Biochemist: Our target is an Rrf2 family transcriptional regulator from Actinomycetota, possibly one domain of it, and the binder is a nanobody.

Target sequence: MKTVLNISEAYSLALHAAAMVASHGKAGPVTAHRIATRLGVSEAHLSKVLQRLTKSGILTSSRGPGGGFSLGMPAASITLLDIYESVEGPLKLGRCLIGTHICGGKSCVFDDLIDKVNGQFKDYLQHTTVEMVKDTLGGDGGNDQKDNRDR

Starting nanobody: QVQLQESGGGLVQAGGSLRLSCAASGTIVSDVTMGWYRQAPGKEREFVATINPSGRTFYADSVKGRFTISRDNAKNTVYLQMNSLKPEDTAVYYCAVLLIDEDDDAIGEWYWGQGTQVTVSS

Co-folded model of the target and the binder:
Amino acid sequence: MKTVLNISEAYSLALHAAAMVASHGKAGPVTAHRIATRLGVSEAHLSKVLQRLTKSGILTSSRGPGGGFSLGMPAASITLLDIYESVEGPLKLGRCLIGTHICGGKSCVFDDLIDKVNGQFKDYLQHTTVEMVKDTLGGDGGNDQKDNRDR
Amino acid sequence: QVQLQESGGGLVQAGGSLRLSCAASGTIVSDVTMGWYRQAPGKEREFVATINPSGRTFYADSVKGRFTISRDNAKNTVYLQMNSLKPEDTAVYYCAVLLIDEDDDAIGEWYWGQGTQVTVSS
């Protein structure tokens, strides 16, 4: 099944990497190897994403034993939009779901819907922080301790 | 090679304002992430604010709405405007630059200046 909103692989990797680093914050830095293993990608594939997150100040990192990636600022200070823009540049939302301007750009059958969906998407990214999602995105389903059953 | 020179600290009454400056050399402030951290006696150094190359700014929750980070590219200088100061803001404030490794752009570590004392009296 295909969603209406397409999220790039680079952005998906960036979200999960940041969340994983945030979730492990007090346990120390997280190596590129451990992130790549968790996400099922090569370190080379992940490398460009980590470079962009570091350059923007979202991550910091060091070499050597005990090195790896840490957050460059508190998880509560990083929005999902910040992560997007560090990897993709400024968020630009398309006005046509078809991907071409068949209707000439003057009016579209989806006019109001596109604007509402784009607004909701941007609003969510602007108001959701890494702190809010770190355990959901950064957690391991096999090690999830959040499921406390009461009856 | 990279040098950071902080100024603008001092003693101020609660509710007052200060403007910290950080003049940089050996780097261009618009090409790197720059920021401010602070350390109160007996506490760990904590994040205050950063500005990245795209001009995006980030703030700790404790200072949001009161502090503003900015830069002047012509003077190669980063500022921290601190308004509505509280005794809890008393700390040594460090200018910081994120130094990206020459060989691996994924490696980046903070380099700090010598710091400037800010004291907020009640």

Where is the site?

Structural biologist: It spans the target's helix around Lys55, the strand around Ser61, the loop around Met73 and the helix carrying Asp82. Numbering is sequential along each chain, not by antibody convention. All structures and outcomes here are computed, not measured.

Biochemist: The first trial changes binder arginine 56 to glycine. Beneficial, detrimental or neutral?

Structural biologist: Strongly detrimental, by prediction. Arg56 in CDR2 lies against target Asp82 and forms a salt bridge with it. Glycine offers neither charge nor reach, which may be why no reliable binding pose emerges. The starting design remains the running best.

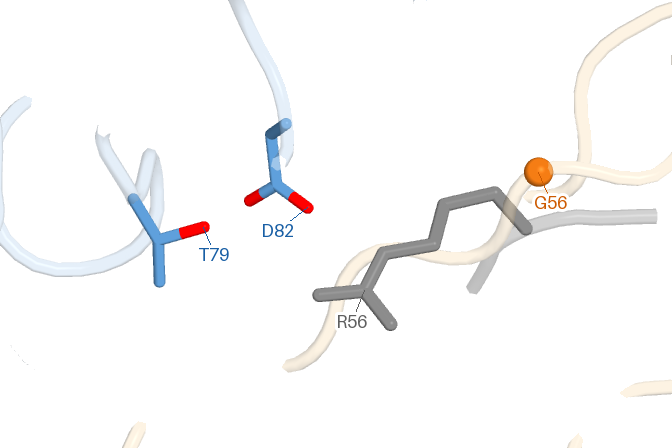
Arginine 56 to glycine, with the old side chain gray, the new residue orange, and target Thr79 and Asp82 blue. Throughout, dashed lines are the polar contacts of just the one model drawn; the discussion ignores those that don't recur across predictions.

Biochemist: Does combining threonine 33 to phenylalanine, aspartate 101 to glutamate and glycine 108 to threonine make the association less stable?

Structural biologist: Yes, far less stable in the model. Originally, Thr33 hydrogen-bonds to the backbone of target Lys55, Asp101 pairs with target Arg63, and Gly108 bonds backbone to backbone with target Ser61. Any of these could be disturbed.

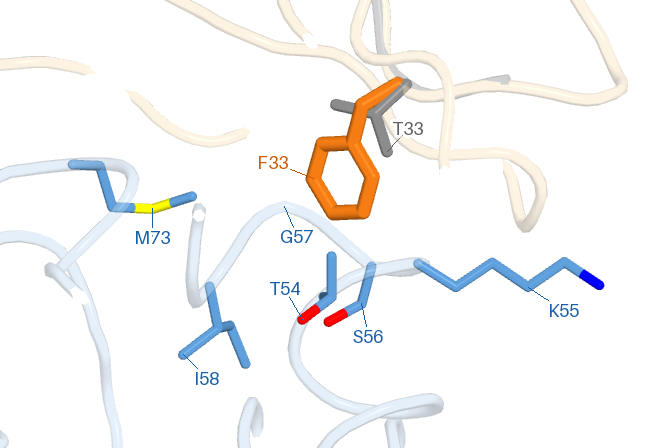
Threonine 33 to phenylalanine, overlaid on the earlier pose near target Lys55 and Gly57.

Biochemist: Is the isoleucine 100 to phenylalanine variant expected to bind less well than the running best?

Structural biologist: Yes, much weaker binding is predicted. Ile100 in CDR3 rests against target Thr54, where a rigid ring may fit less easily than a branched aliphatic chain.

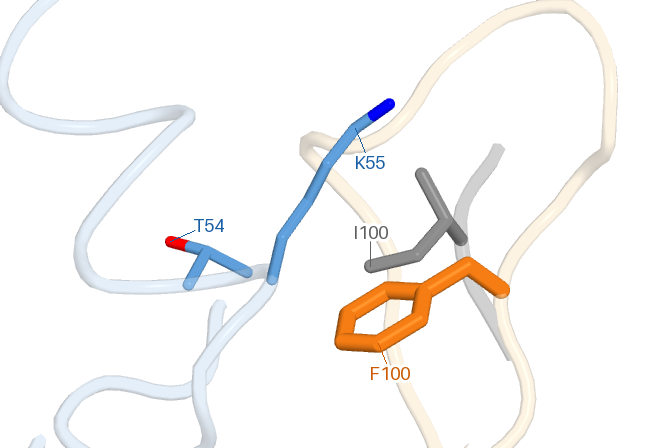
Isoleucine 100 to phenylalanine, beside target Thr54 and Lys55.

Biochemist: How would you label valine 32 to asparagine?

Structural biologist: Detrimental, as predicted here. Neither side chain at this CDR1 position keeps a steady hold on the target. Elsewhere, binder Phe58 gains contact with target Ser77 and binder Ile107 loses contact with target Ser62, so the effect may be indirect.

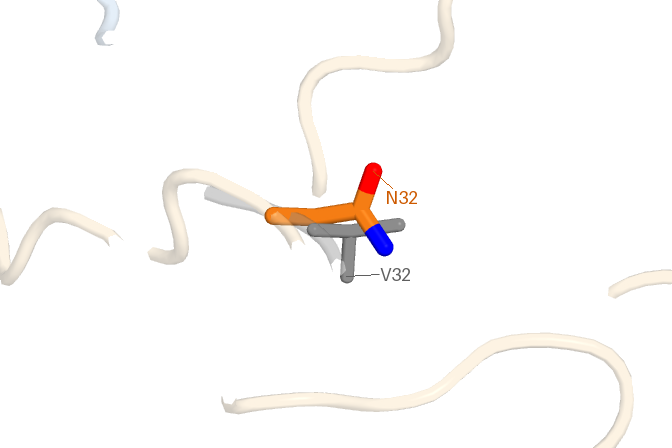
Valine 32 to asparagine, with no target residue close enough to draw.

Biochemist: Does leucine 98 to phenylalanine destabilize the association?

Structural biologist: Yes, the predicted loss is large. Leu98 in CDR3 only grazes target Thr54, Gly57, Leu59 and Thr60, but that space may still be too small for a ring.

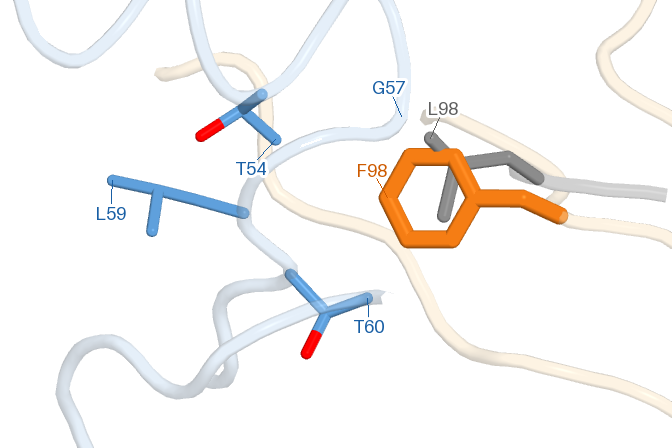
Leucine 98 to phenylalanine, among target Thr54, Gly57, Leu59 and Thr60.

Biochemist: Should we expect poorer binding from asparagine 52 to histidine?

Structural biologist: Yes, far poorer binding is expected. Asn52 in CDR2 sits against target Ser56, and the larger imidazole may crowd this helix end.

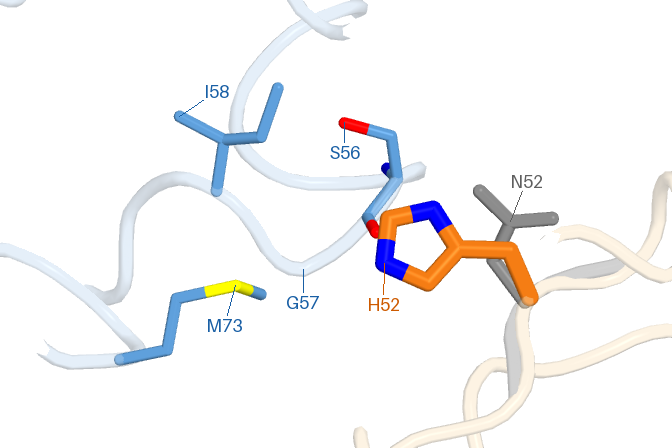
Asparagine 52 to histidine, overlaid on the earlier pose near target Ser56 and Gly57.

Biochemist: Is glycine 108 to tyrosine beneficial, detrimental or neutral?

Structural biologist: Severely detrimental in the prediction. Gly108 pairs its backbone with target Ser61, as neighboring strands do. That close approach probably leaves little room for a bulky side chain.

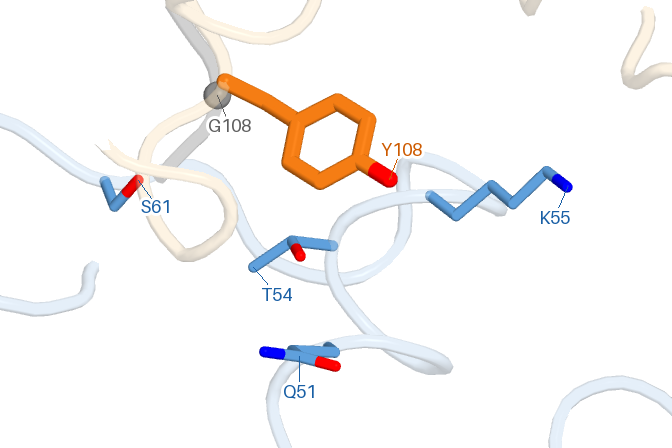
Glycine 108 to tyrosine, near target Thr54 and Ser61.

Biochemist: Is the complex less stable with threonine 33 to alanine, arginine 56 to lysine and glycine 108 to glutamine?

Structural biologist: Yes, it is computed to be much less stable. Alanine removes a hydroxyl near target Lys55, lysine keeps the charge facing target Asp82 but changes its geometry, and glutamine adds bulk beside target Ser61. Their effects cannot be separated.

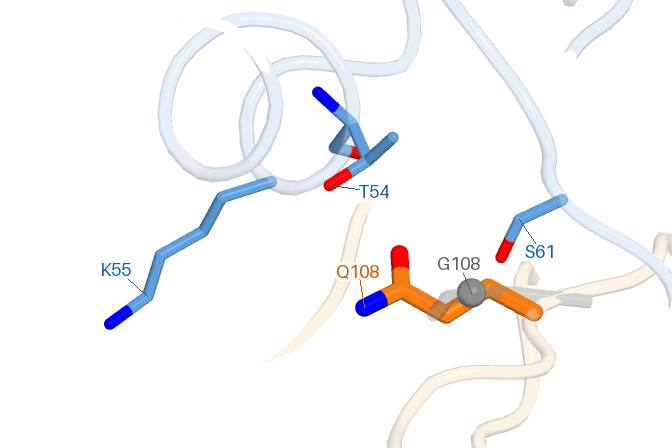
Glycine 108 to glutamine, near target Thr54, Lys55 and Ser61.

Biochemist: Is weaker binding predicted with threonine 50 to leucine, aspartate 101 to glutamate and tryptophan 110 to threonine?

Structural biologist: Yes, far weaker binding is predicted. Thr50 brushes target Met73, Asp101 forms a salt bridge with target Arg63, and Trp110 covers target Thr60. The variant cannot be placed reliably, leaving the cause unresolved.

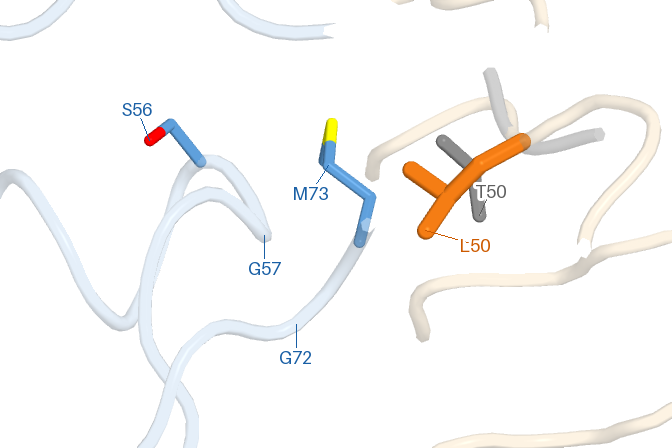
Threonine 50 to leucine, near target Gly72 and Met73.

Biochemist: Which label fits glycine 108 to isoleucine?

Structural biologist: Detrimental, by a wide predicted margin. Isoleucine branches right next to the backbone and could obstruct the pairing with target Ser61.

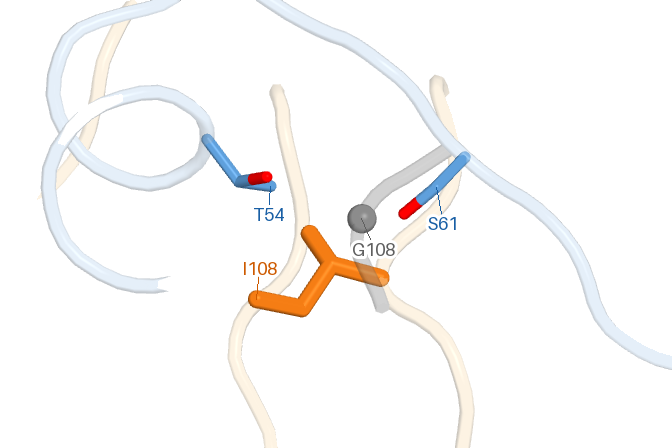
Glycine 108 to isoleucine, overlaid on the earlier pose beside target Thr54 and Ser61.

Biochemist: Does phenylalanine 58 to glutamate loosen the association?

Structural biologist: Yes, greatly, in the model. Phe58 in CDR2 lies against target Met73 and Asp82. Glutamate would give up hydrophobic contact with the methionine and bring a like charge toward the aspartate.

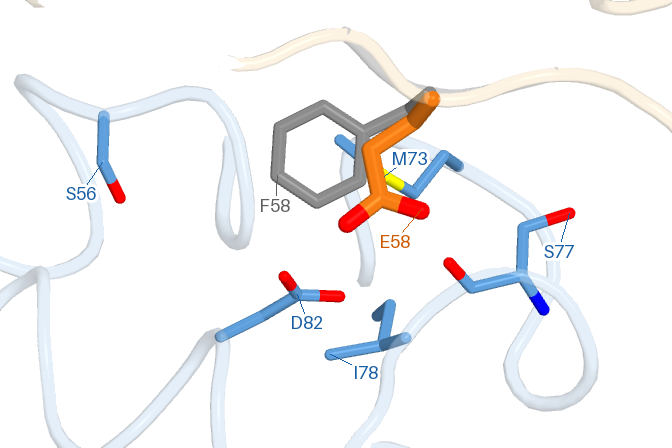
Phenylalanine 58 to glutamate, overlaid on the earlier pose near target Met73 and Asp82.

Biochemist: Would proline 53 to aspartate be expected to bind less well?

Structural biologist: No, better binding is expected. Pro53 in CDR2 hardly reaches target Lys55, whereas aspartate lies against it and forms salt bridges with both it and target Arg52. An acid plausibly complements this basic patch. Binder Asn52 also gains a hydrogen bond to the backbone of target Ser56. This becomes the running best.

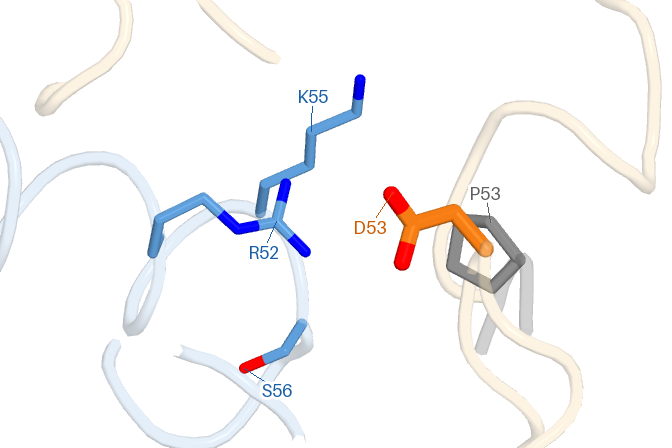
Proline 53 to aspartate, beside target Arg52, Lys55 and Ser56.

Biochemist: On that background, is aspartate 105 to proline beneficial, detrimental or neutral?

Structural biologist: Beneficial, by prediction. Both residues lean on target Gln51, so the contacts do not explain the gain, though proline might stiffen CDR3 in a suitable shape. The running best now carries Asp53 and Pro105.

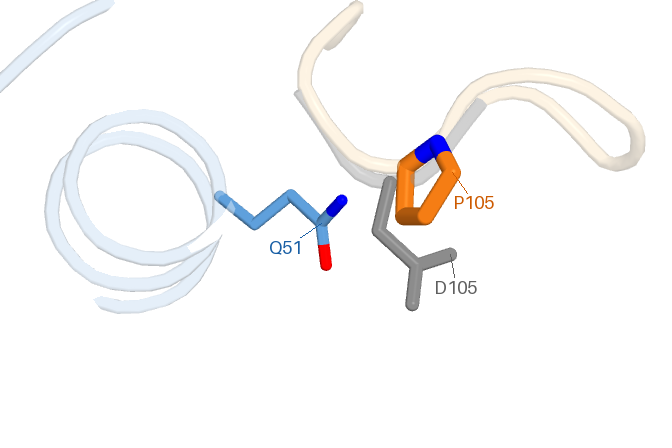
Aspartate 105 to proline, beside target Gln51.

Biochemist: Do arginine 56 to leucine, phenylalanine 58 to tyrosine and aspartate 104 to tyrosine together reduce the complex's stability?

Structural biologist: Yes, predicted stability falls sharply. In the running best, Arg56 now forms its salt bridge with target Glu85, which leucine cannot do. Phe58 nestles among target Ile58, Met73 and Asp82, where an added hydroxyl may not fit, while Asp104 only skims target Arg63. No single substitution can be blamed.

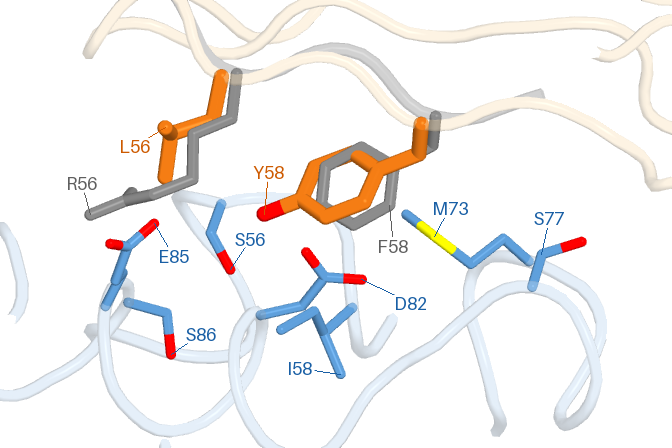
Phenylalanine 58 to tyrosine and arginine 56 to leucine, near target Met73, Asp82 and Glu85.

Biochemist: Would poorer binding be expected with threonine 33 to tyrosine, aspartate 103 to alanine and glycine 108 to histidine?

Structural biologist: Yes, much poorer binding is predicted. Thr33 now hydrogen-bonds to the backbones of target Lys55 and Ser56, and Gly108 still pairs with target Ser61. A ring could crowd either spot. Asp103 scarcely meets target Arg63, but may also matter.

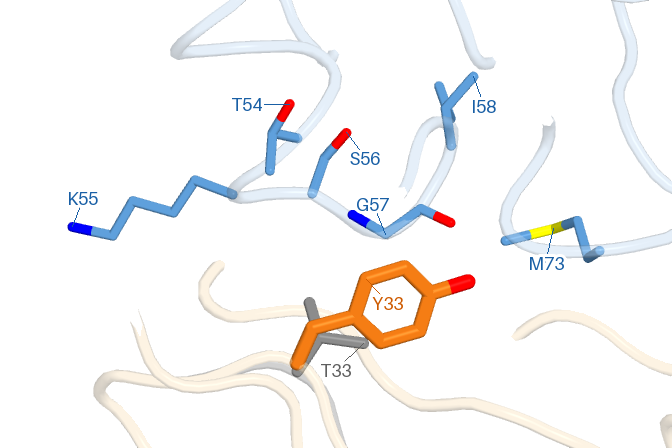
Threonine 33 to tyrosine, overlaid on the earlier pose near target Lys55, Ser56 and Gly57.

Biochemist: What label does glycine 108 to lysine get?

Structural biologist: Highly detrimental, as computed. Even a flexible side chain fares as poorly as the aromatic and branched ones, suggesting that pairing with target Ser61 needs glycine's small size or backbone freedom.

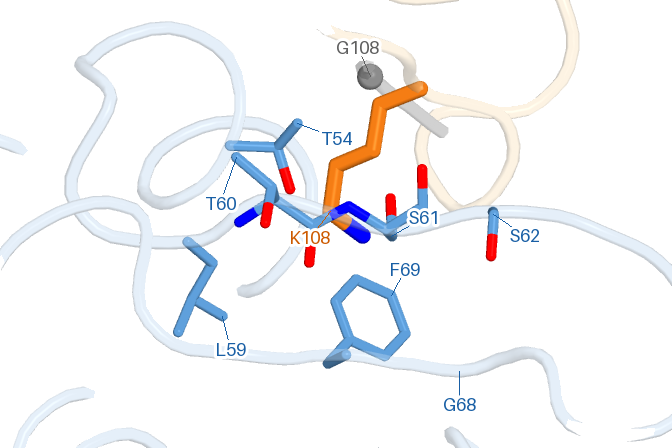
Glycine 108 to lysine, overlaid on the earlier pose near target Thr54, Ser61 and Phe69.

Biochemist: Do valine 32 to asparagine, arginine 56 to glutamine and tryptophan 110 to leucine make the association less stable?

Structural biologist: No, it is predicted to become more stable, and all three are kept. Gln56 trades the salt bridge for a hydrogen bond to the backbone of target Asp82, and rests against target Glu85 and Ser86. Asn32 just reaches target Lys55, and Leu110 touches target Thr60 more lightly than tryptophan does. Target Lys55 loses its salt bridge with binder Asp53, but gains a hydrogen bond to the backbone of binder Asp31 and contact with binder Ile100. No substitution can take sole credit, and Asn32 alone is unfavorable in the starting design.

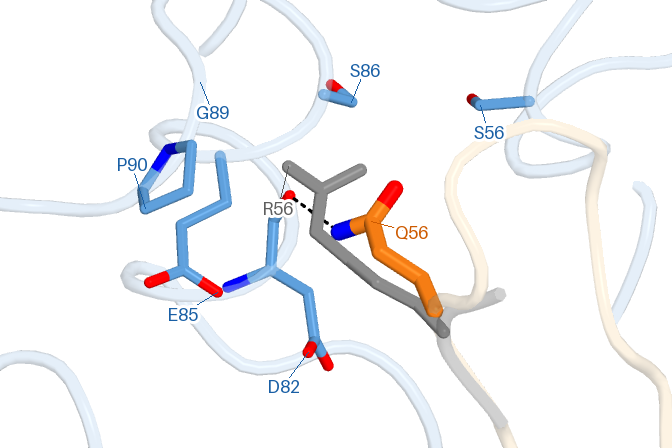
Arginine 56 to glutamine, near target Asp82, Glu85 and Ser86.

Biochemist: Which design is best overall?

Structural biologist: That one, predicted to bind far better than the start, with a confidently modelled interface. It carries valine 32 to asparagine, proline 53 to aspartate, arginine 56 to glutamine, aspartate 105 to proline and tryptophan 110 to leucine.

Final nanobody: QVQLQESGGGLVQAGGSLRLSCAASGTIVSDNTMGWYRQAPGKEREFVATINDSGQTFYADSVKGRFTISRDNAKNTVYLQMNSLKPEDTAVYYCAVLLIDEDDPAIGELYWGQGTQVTVSS

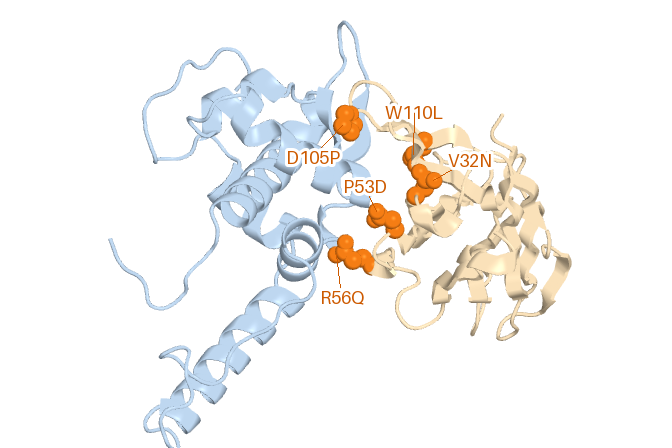
The final complex, with the target pale blue, the binder pale orange and side chains that differ from the start as orange spheres.

Biochemist: What does this target want from a binder?

Structural biologist: The predictions favor a CDR3 backbone lying close along the target's strand, with glycine at binder position 108. Around it, they favor aliphatic Leu98 and Ile100 over phenylalanine, and proline over aspartate at 105. Binder Asp101 keeps its salt bridge with target Arg63, though no trial isolates it.

In CDR2, they favor compact Asn52, an acid at 53 facing the target's basic helix, and hydrophobic Phe58 against target Met73. Binder position 56 seems to suit a long polar side chain, not necessarily a charged one. In CDR1, small, polar Thr33 bonds to the target's backbone, although it is only ever changed alongside other residues.

They argue against replacing binder Gly108, putting rings at 52, 98 or 100, stripping the side chain from 56, or placing an acid at 58.